# Shaping a minibinder against ubiquitin-associated protein 1

The starting design was a 70-residue minibinder, two helices joined by a loop, that had no dependable position on its target, ubiquitin-associated protein 1. Every structure and binding outcome described here was computed, not measured.

Target sequence: MVTPPNFSVSQVPNTPSCPQAYSELQTLSPSERQCVETVVNMGYPYECVLRAMKKKGENIEQILDYLFVHGQLCEKGFDPLLVEEALEMHQCSEEKMMEFLQLMSKFKEMGFELKDIKEVLLLHNNDQDNALEDLMARAGAS

Starting design: GPLTEEEKRRRIKEAYRTFIAGLIKAKRYVTNLAKRNSDMTPEDAAKLLGIMERHILKRFIDEVEKILAQ

Each candidate was made from the best design so far, called the parent sequence. Mutations always refer to the binder, and target residues are identified as such.

## Positions along the two helices

The first candidate, His55Val/Arg59Trp, was predicted to be a looser binder than the parent sequence. Neither design could be placed reliably on the target, so no contact explained the loss. Both mutations lay in the second helix, where valine is generally a poor helix former and tryptophan removed a positive charge, but their effects could not be separated. The pair was discarded.

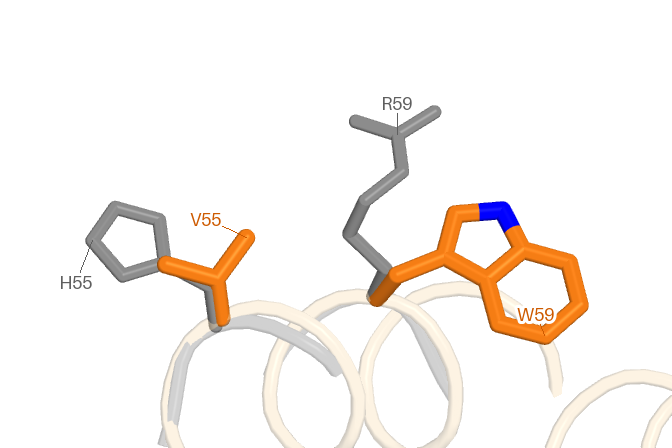
His55Val/Arg59Trp is shown with the old binder laid onto the new pose, old side chains in gray and new ones in orange, and no target residue (otherwise blue) near enough to draw. Dashes in these pictures mark polar contacts in a single prediction; the description keeps to bonds found in a majority of the models.

When Arg17Glu was tried in the first helix, modelled binding held steady. The mutation reversed a charge, yet the binder's placement remained as uncertain as before. Nothing suggested that the target favored either charge here, and Arg17 was retained.

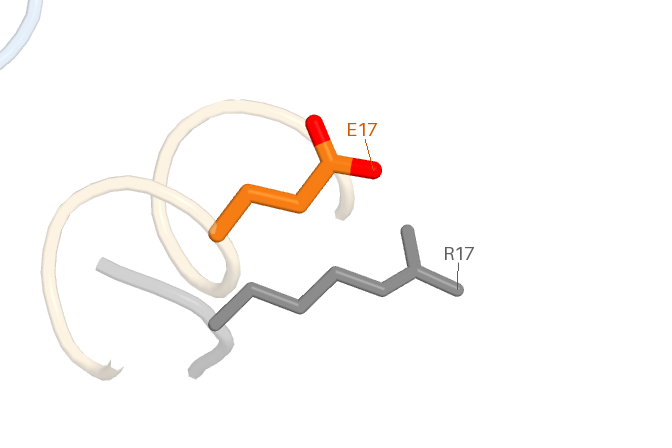
Arg17Glu is shown with no target residue close enough to draw.

Ile51Phe, in the second helix, was predicted to be neutral for binding. Exchanging a branched aliphatic side chain for a larger aromatic one kept the position hydrophobic but did not settle the binder on the target. The parent sequence stayed as it was.

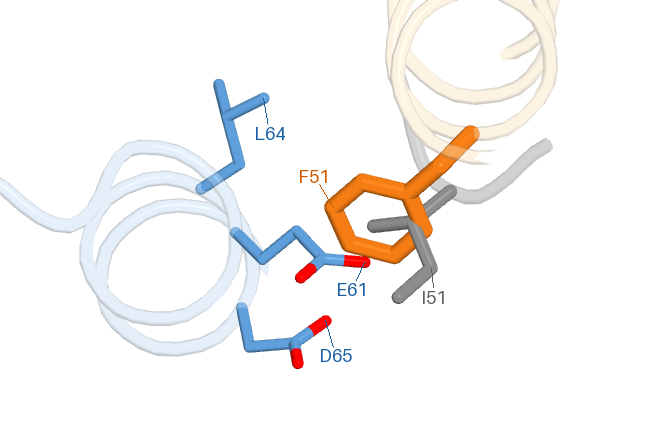
Ile51Phe is shown with target residues Glu61, Leu64 and Asp65.

The computed effect of His55Met on binding was a reduction. Methionine suits a helix, but it lacks histidine's ring and hydrogen-bonding nitrogens. Those features may have mattered, although there was no trustworthy arrangement of either complex in which to check. His55 was kept.

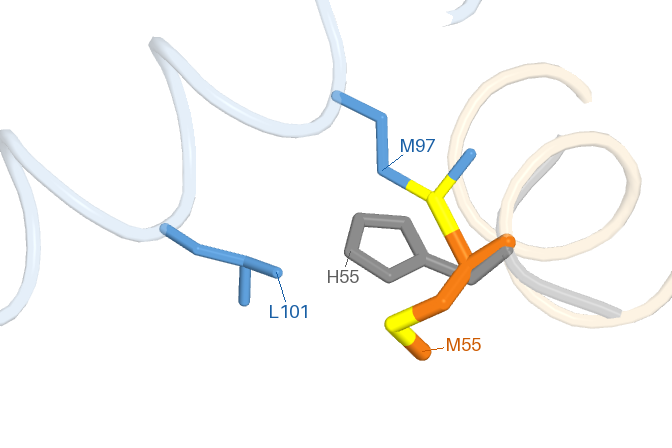
His55Met is shown with target Met97 and Leu101, the old binder laid onto the new pose.

With Glu63Asp, later in the second helix, predicted affinity worsened. Aspartate kept the negative charge on a shorter side chain that is less favorable in helices. The binder still lacked a defined site, so the cause remained unclear, and the mutation was dropped.

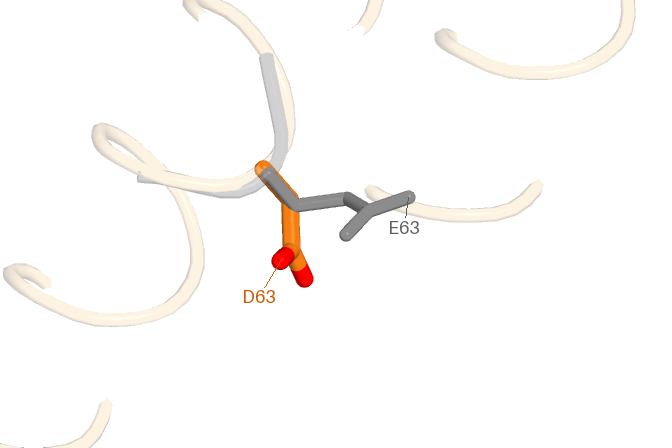
Glu63Asp is shown with the old binder laid onto the new pose and no target residue in drawing range.

The affinity of the Lys58Tyr candidate was predicted to rise above that of the parent sequence. Whereas Lys58 had no assignable partner, Tyr58 rested against target Phe68, and the binder now occupied a defined site. Replacing a flexible, charged side chain on the second helix with a rigid, hydroxyl-bearing ring plausibly helped seat it on this aromatic patch. Lys58Tyr was carried forward.

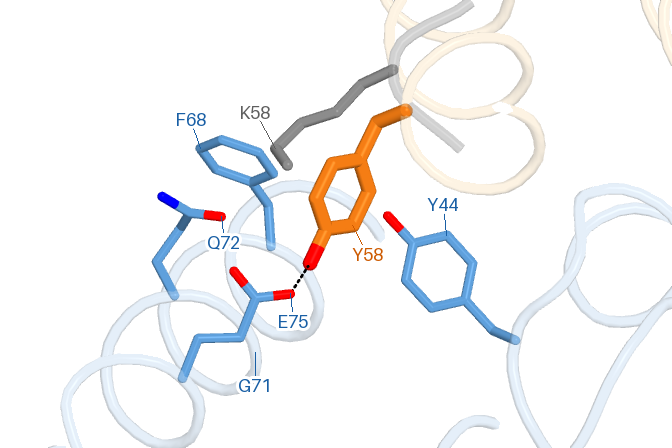
Lys58Tyr is shown with target Tyr44, Phe68, Gly71, Gln72 and Glu75.

## The helical faces and the connecting loop

Tyr29Lys/Arg59Met was predicted to make a far looser binder. In the parent sequence, Tyr29 of the first helix lay against target Gln34, Cys35, Thr38 and Ile60. Arg59 of the second helix met target Met42, Gly43 and Tyr44, and hydrogen-bonded to the backbone of that glycine. With both replaced, the binder could no longer be placed reliably. Either loss might have been responsible, and neither mutation was kept.

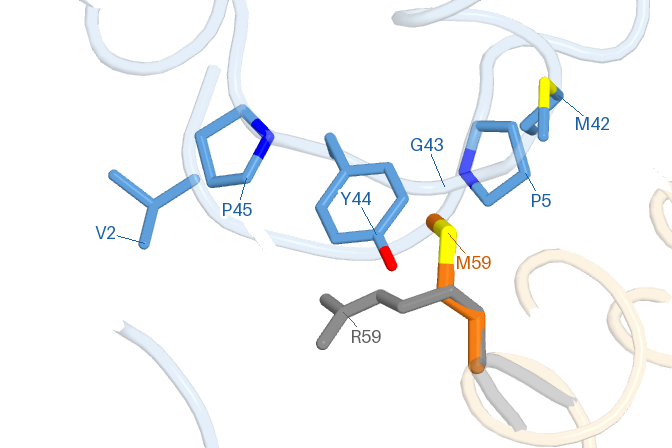
Arg59Met is shown with target Pro5, Met42, Gly43 and Tyr44, the variant laid onto the earlier design's pose.

When Tyr29Ala/Asp62Glu was tried, modelled binding dropped. Alanine removed the ring that had covered the target surface around Thr38. In the second helix, Asp62 had sat near the like charge of target Glu75, a repulsion that glutamate would be unlikely to relieve. The binder's position again became uncertain, and the candidate was set aside with the blame undivided.

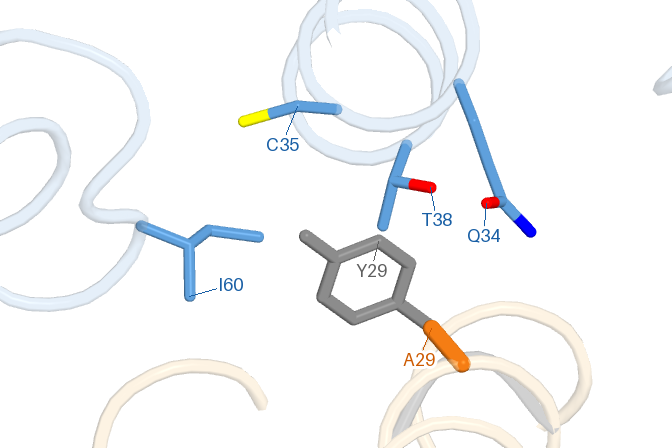
Tyr29Ala is shown with target Gln34, Cys35, Thr38 and Ile60, the variant laid onto the earlier design's pose.

Asp39Glu, in the connecting loop, was predicted to help binding greatly. Neither aspartate nor glutamate made lasting contact with the target, but the binder shifted. Its Tyr29 gave up packing against target Gln34 and Ile60, formed a hydrogen bond to target Thr38 and leaned on target Asn41. Binder Leu33 came against target Gln34, while binder Leu48 left target Glu61.

The benefit therefore appeared indirect. An extra methylene group may have altered the loop's preferred shape and reseated the helices, although the contacts did not show how. Asp39Glu joined Lys58Tyr in the parent sequence.

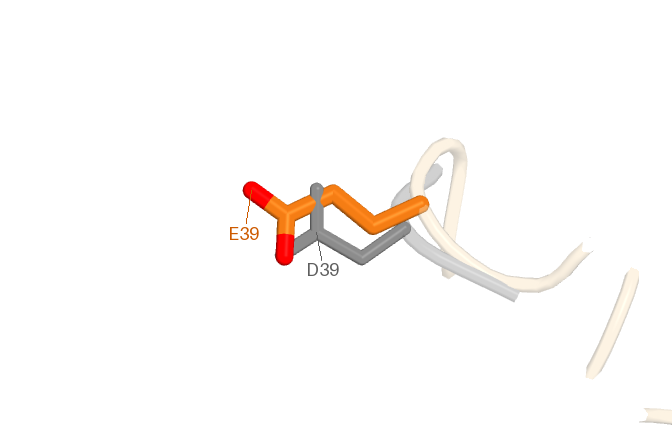
Asp39Glu is shown with the old binder laid onto the new pose and no target residue near enough to draw.

The computed effect of Tyr58Met on binding was a large reduction. Methionine still reached target Phe68, as tyrosine had, but the binder adopted a different arrangement. Hydrophobic contact alone was apparently insufficient, perhaps because a flexible chain could not fix the geometry as tyrosine did. Tyr58 remained.

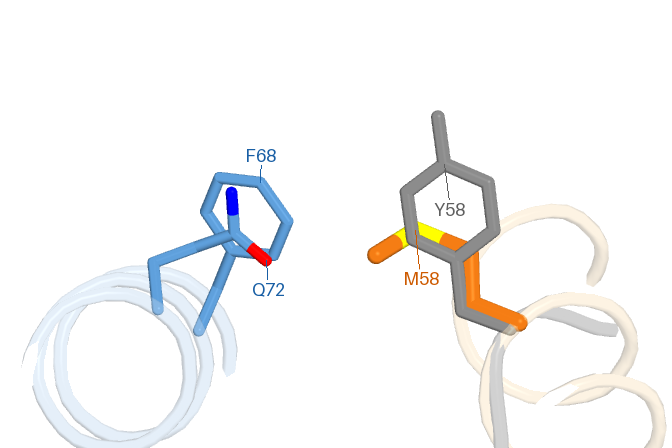
Tyr58Met is shown with target Phe68 and Gln72, the old binder laid onto the new pose.

With Met40Arg/Asp62Asn, predicted affinity worsened sharply. Loop residue Met40 had only grazed target Gln34, whereas Asp62 had lain against target Phe68 and Gln72, hydrogen-bonding to the latter. Asparagine removed the like charge near target Glu75, yet the candidate had no dependable placement. Arginine might have disturbed the loop, or asparagine might have served the helix poorly. The pair could not distinguish these explanations and was discarded.

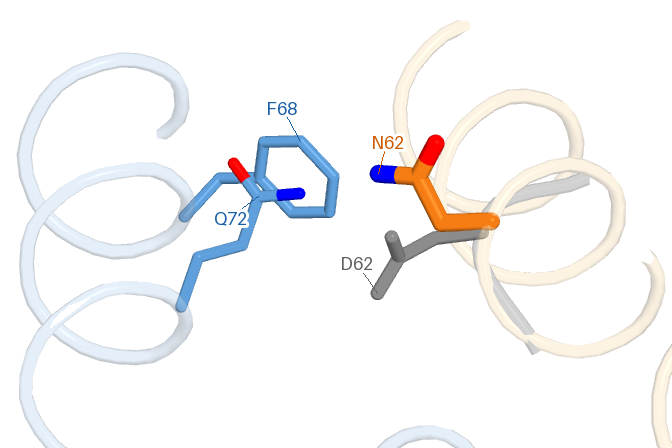
Asp62Asn is shown with target Phe68 and Gln72, the variant laid onto the earlier design's pose.

When Tyr29Ser was tried, modelled binding fell. Tyr29 had hydrogen-bonded to the side chain and backbone of target Thr38 while resting against that residue and target Asn41. Serine made no persistent contact, and the binder moved. This single mutation isolated the value of Tyr29, which was retained: a hydroxyl seemed of little use without the ring to supply reach and packing surface.

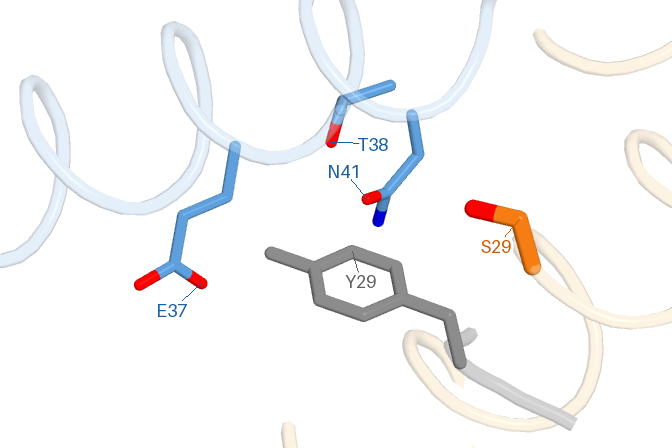
Tyr29Ser is shown with target Glu37, Thr38 and Asn41.

## The rim of the interface

Glu63Val was predicted to make a much looser binder. Glu63 had merely brushed target Val2, and its replacement brushed target Val9. The binder nevertheless shifted: Tyr29 lost its hydrogen bond to target Thr38 and its contact with target Asn41, moving onto target Gln34 and Cys35. Binder Lys25 came against target Asn41, and binder Leu33 left target Gln34. A change on the second helix thus seemed to unsettle the first, and it was not kept.

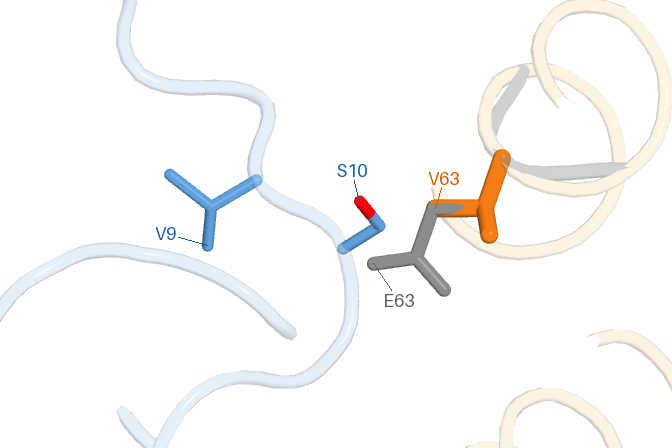
Glu63Val is shown with target Val9 and Ser10, the old binder laid onto the new pose.

Ala15Gln/Glu63Leu was predicted to hinder binding. Position 15, in the first helix, had no consistent target partner before or after. Leu63 lightly touched target Gly43 in a differently arranged complex. Although neither mutation was isolated, the result agreed with a preference for glutamate at position 63, which its slight contacts did not explain. The parent sequence was unchanged.

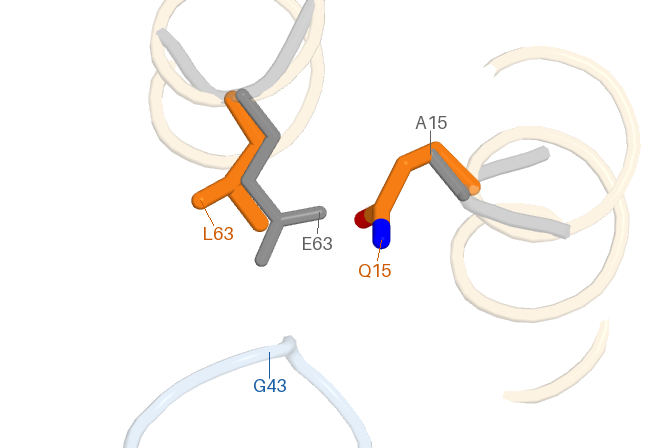
Ala15Gln/Glu63Leu is shown with target Gly43, the old binder laid onto the new pose.

## Side chains across the contact surface

The computed effect of Tyr58Phe on binding was a large reduction. Only a hydroxyl was removed, and the ring still met target Phe68. Even so, the binder slipped much as it had with Glu63Val: Tyr29 exchanged its hydrogen bond to target Thr38 and contact with target Asn41 for target Gln34 and Cys35, and Leu33 lost its partner. The hydroxyl apparently mattered, although no hydrogen bond from Tyr58 was seen to explain why. Tyrosine stayed.

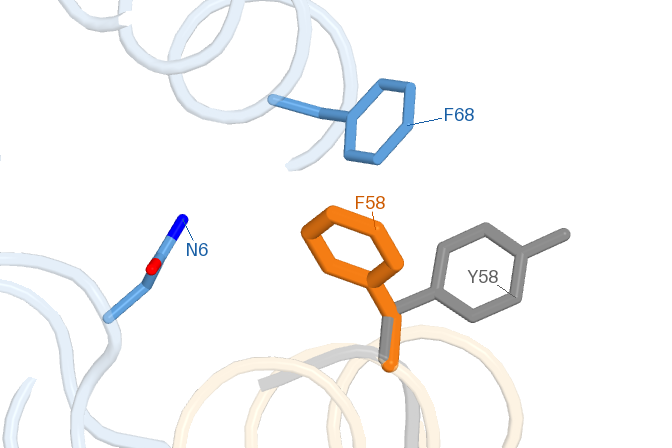
Tyr58Phe is shown with target Asn6 and Phe68, the old binder laid onto the new pose.

With Leu33Asn, predicted affinity worsened greatly. Leu33, late in the first helix, had rested on target Gln34, whereas the candidate had no reliable position. Asparagine is polar and a weaker helix former, so it may have compromised both that contact and the helix supporting it. The mutation was rejected.

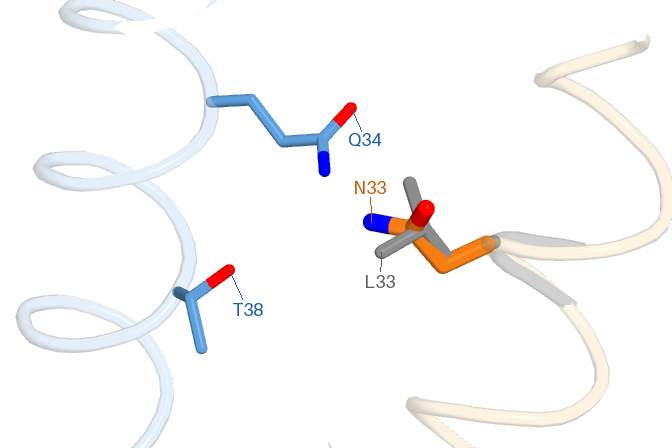
Leu33Asn is shown with target Gln34 and Thr38, the variant laid onto the earlier design's pose.

The affinity of the Ile56Met candidate was expected to stay level with that of the parent sequence. Ile56, in the second helix, had packed against target Met42, while methionine made glancing contact with target Phe7 and Met42. The position seemed to tolerate either hydrophobic shape, and isoleucine was retained.

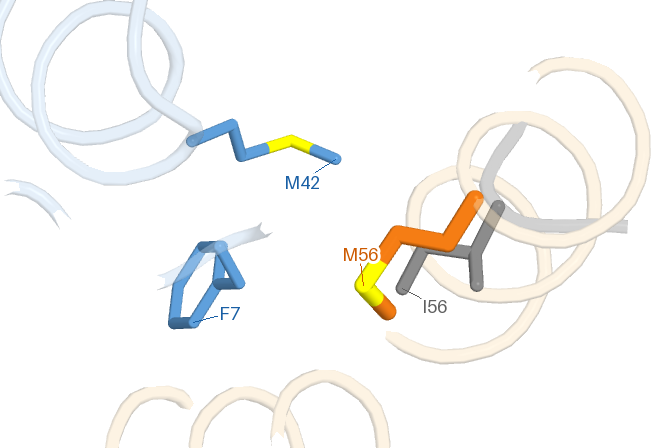
Ile56Met is shown with target Phe7 and Met42.

Gly22Asp/Asp62Trp was predicted to make a tighter binder. In the first helix, Gly22 had lacked a steady partner, but Asp22 lay against target Phe7 and hydrogen-bonded to the backbone of target Ser8. Trp62 gave up aspartate's hydrogen bond to target Gln72 while still packing against it and target Phe68. It also reached target Lys76 and hydrogen-bonded to target Glu75, against which binder Lys66 now rested.

Tryptophan plausibly suited this site by replacing a repelling charge with a broad ring and a hydrogen-bond donor. Because both mutations added contacts, neither could be credited alone, and both were carried forward.

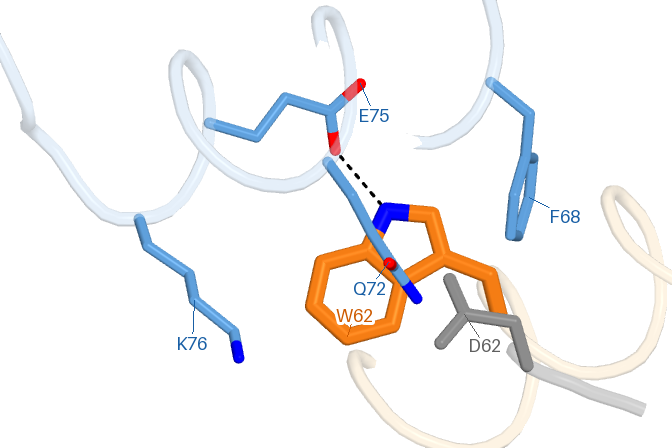
Asp62Trp is shown with target Phe68, Gln72, Glu75 and Lys76.

## The whole interface

The best design carried Gly22Asp/Asp39Glu/Lys58Tyr/Asp62Trp. It was predicted to bind far better than the starting design, with moderate confidence in the modelled interface.

Final design: GPLTEEEKRRRIKEAYRTFIADLIKAKRYVTNLAKRNSEMTPEDAAKLLGIMERHILYRFIWEVEKILAQ

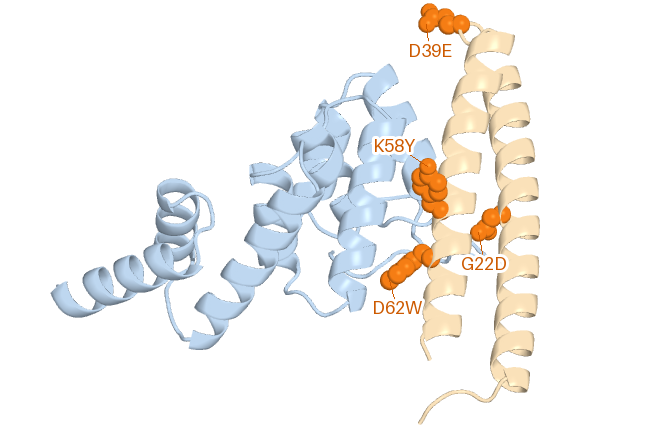
The final complex is shown with the target in pale blue, the binder in pale orange and side chains that differ from the start as orange spheres.

The predictions favored a second helix that gathered His55, Tyr58, Arg59 and Trp62 around target Phe68, with Met52, His55 and Ile56 covering target Met42. Polar groups accompanied this packing: His55 hydrogen-bonded to target Tyr44, and Arg59 to the backbone of target Pro5 and Met42. Positive side chains met the acidic surface, Arg54 forming salt bridges with target Glu61 and Asp65, and Lys66 with target Glu75, although those binder positions were never varied.

On the first helix, the predictions favored tyrosine at position 29 for target Thr38 and Asn41, and leucine at 33 for target Gln34. Asp22, tested only together with Trp62, joined Lys25 in hydrogen-bonding to the backbone of target Ser8. Glutamate was preferred at binder positions 39 and 63 despite little or no direct contact.

The changes to avoid, by these predictions, were shrinking Tyr29, putting asparagine at 33 or methionine at 55, replacing Glu63, and exchanging Tyr58 even for phenylalanine. Overall, the modelled target favored aromatic side chains bearing polar groups, supported by hydrophobic packing and complementary charge, on helices seated so that both engaged it together.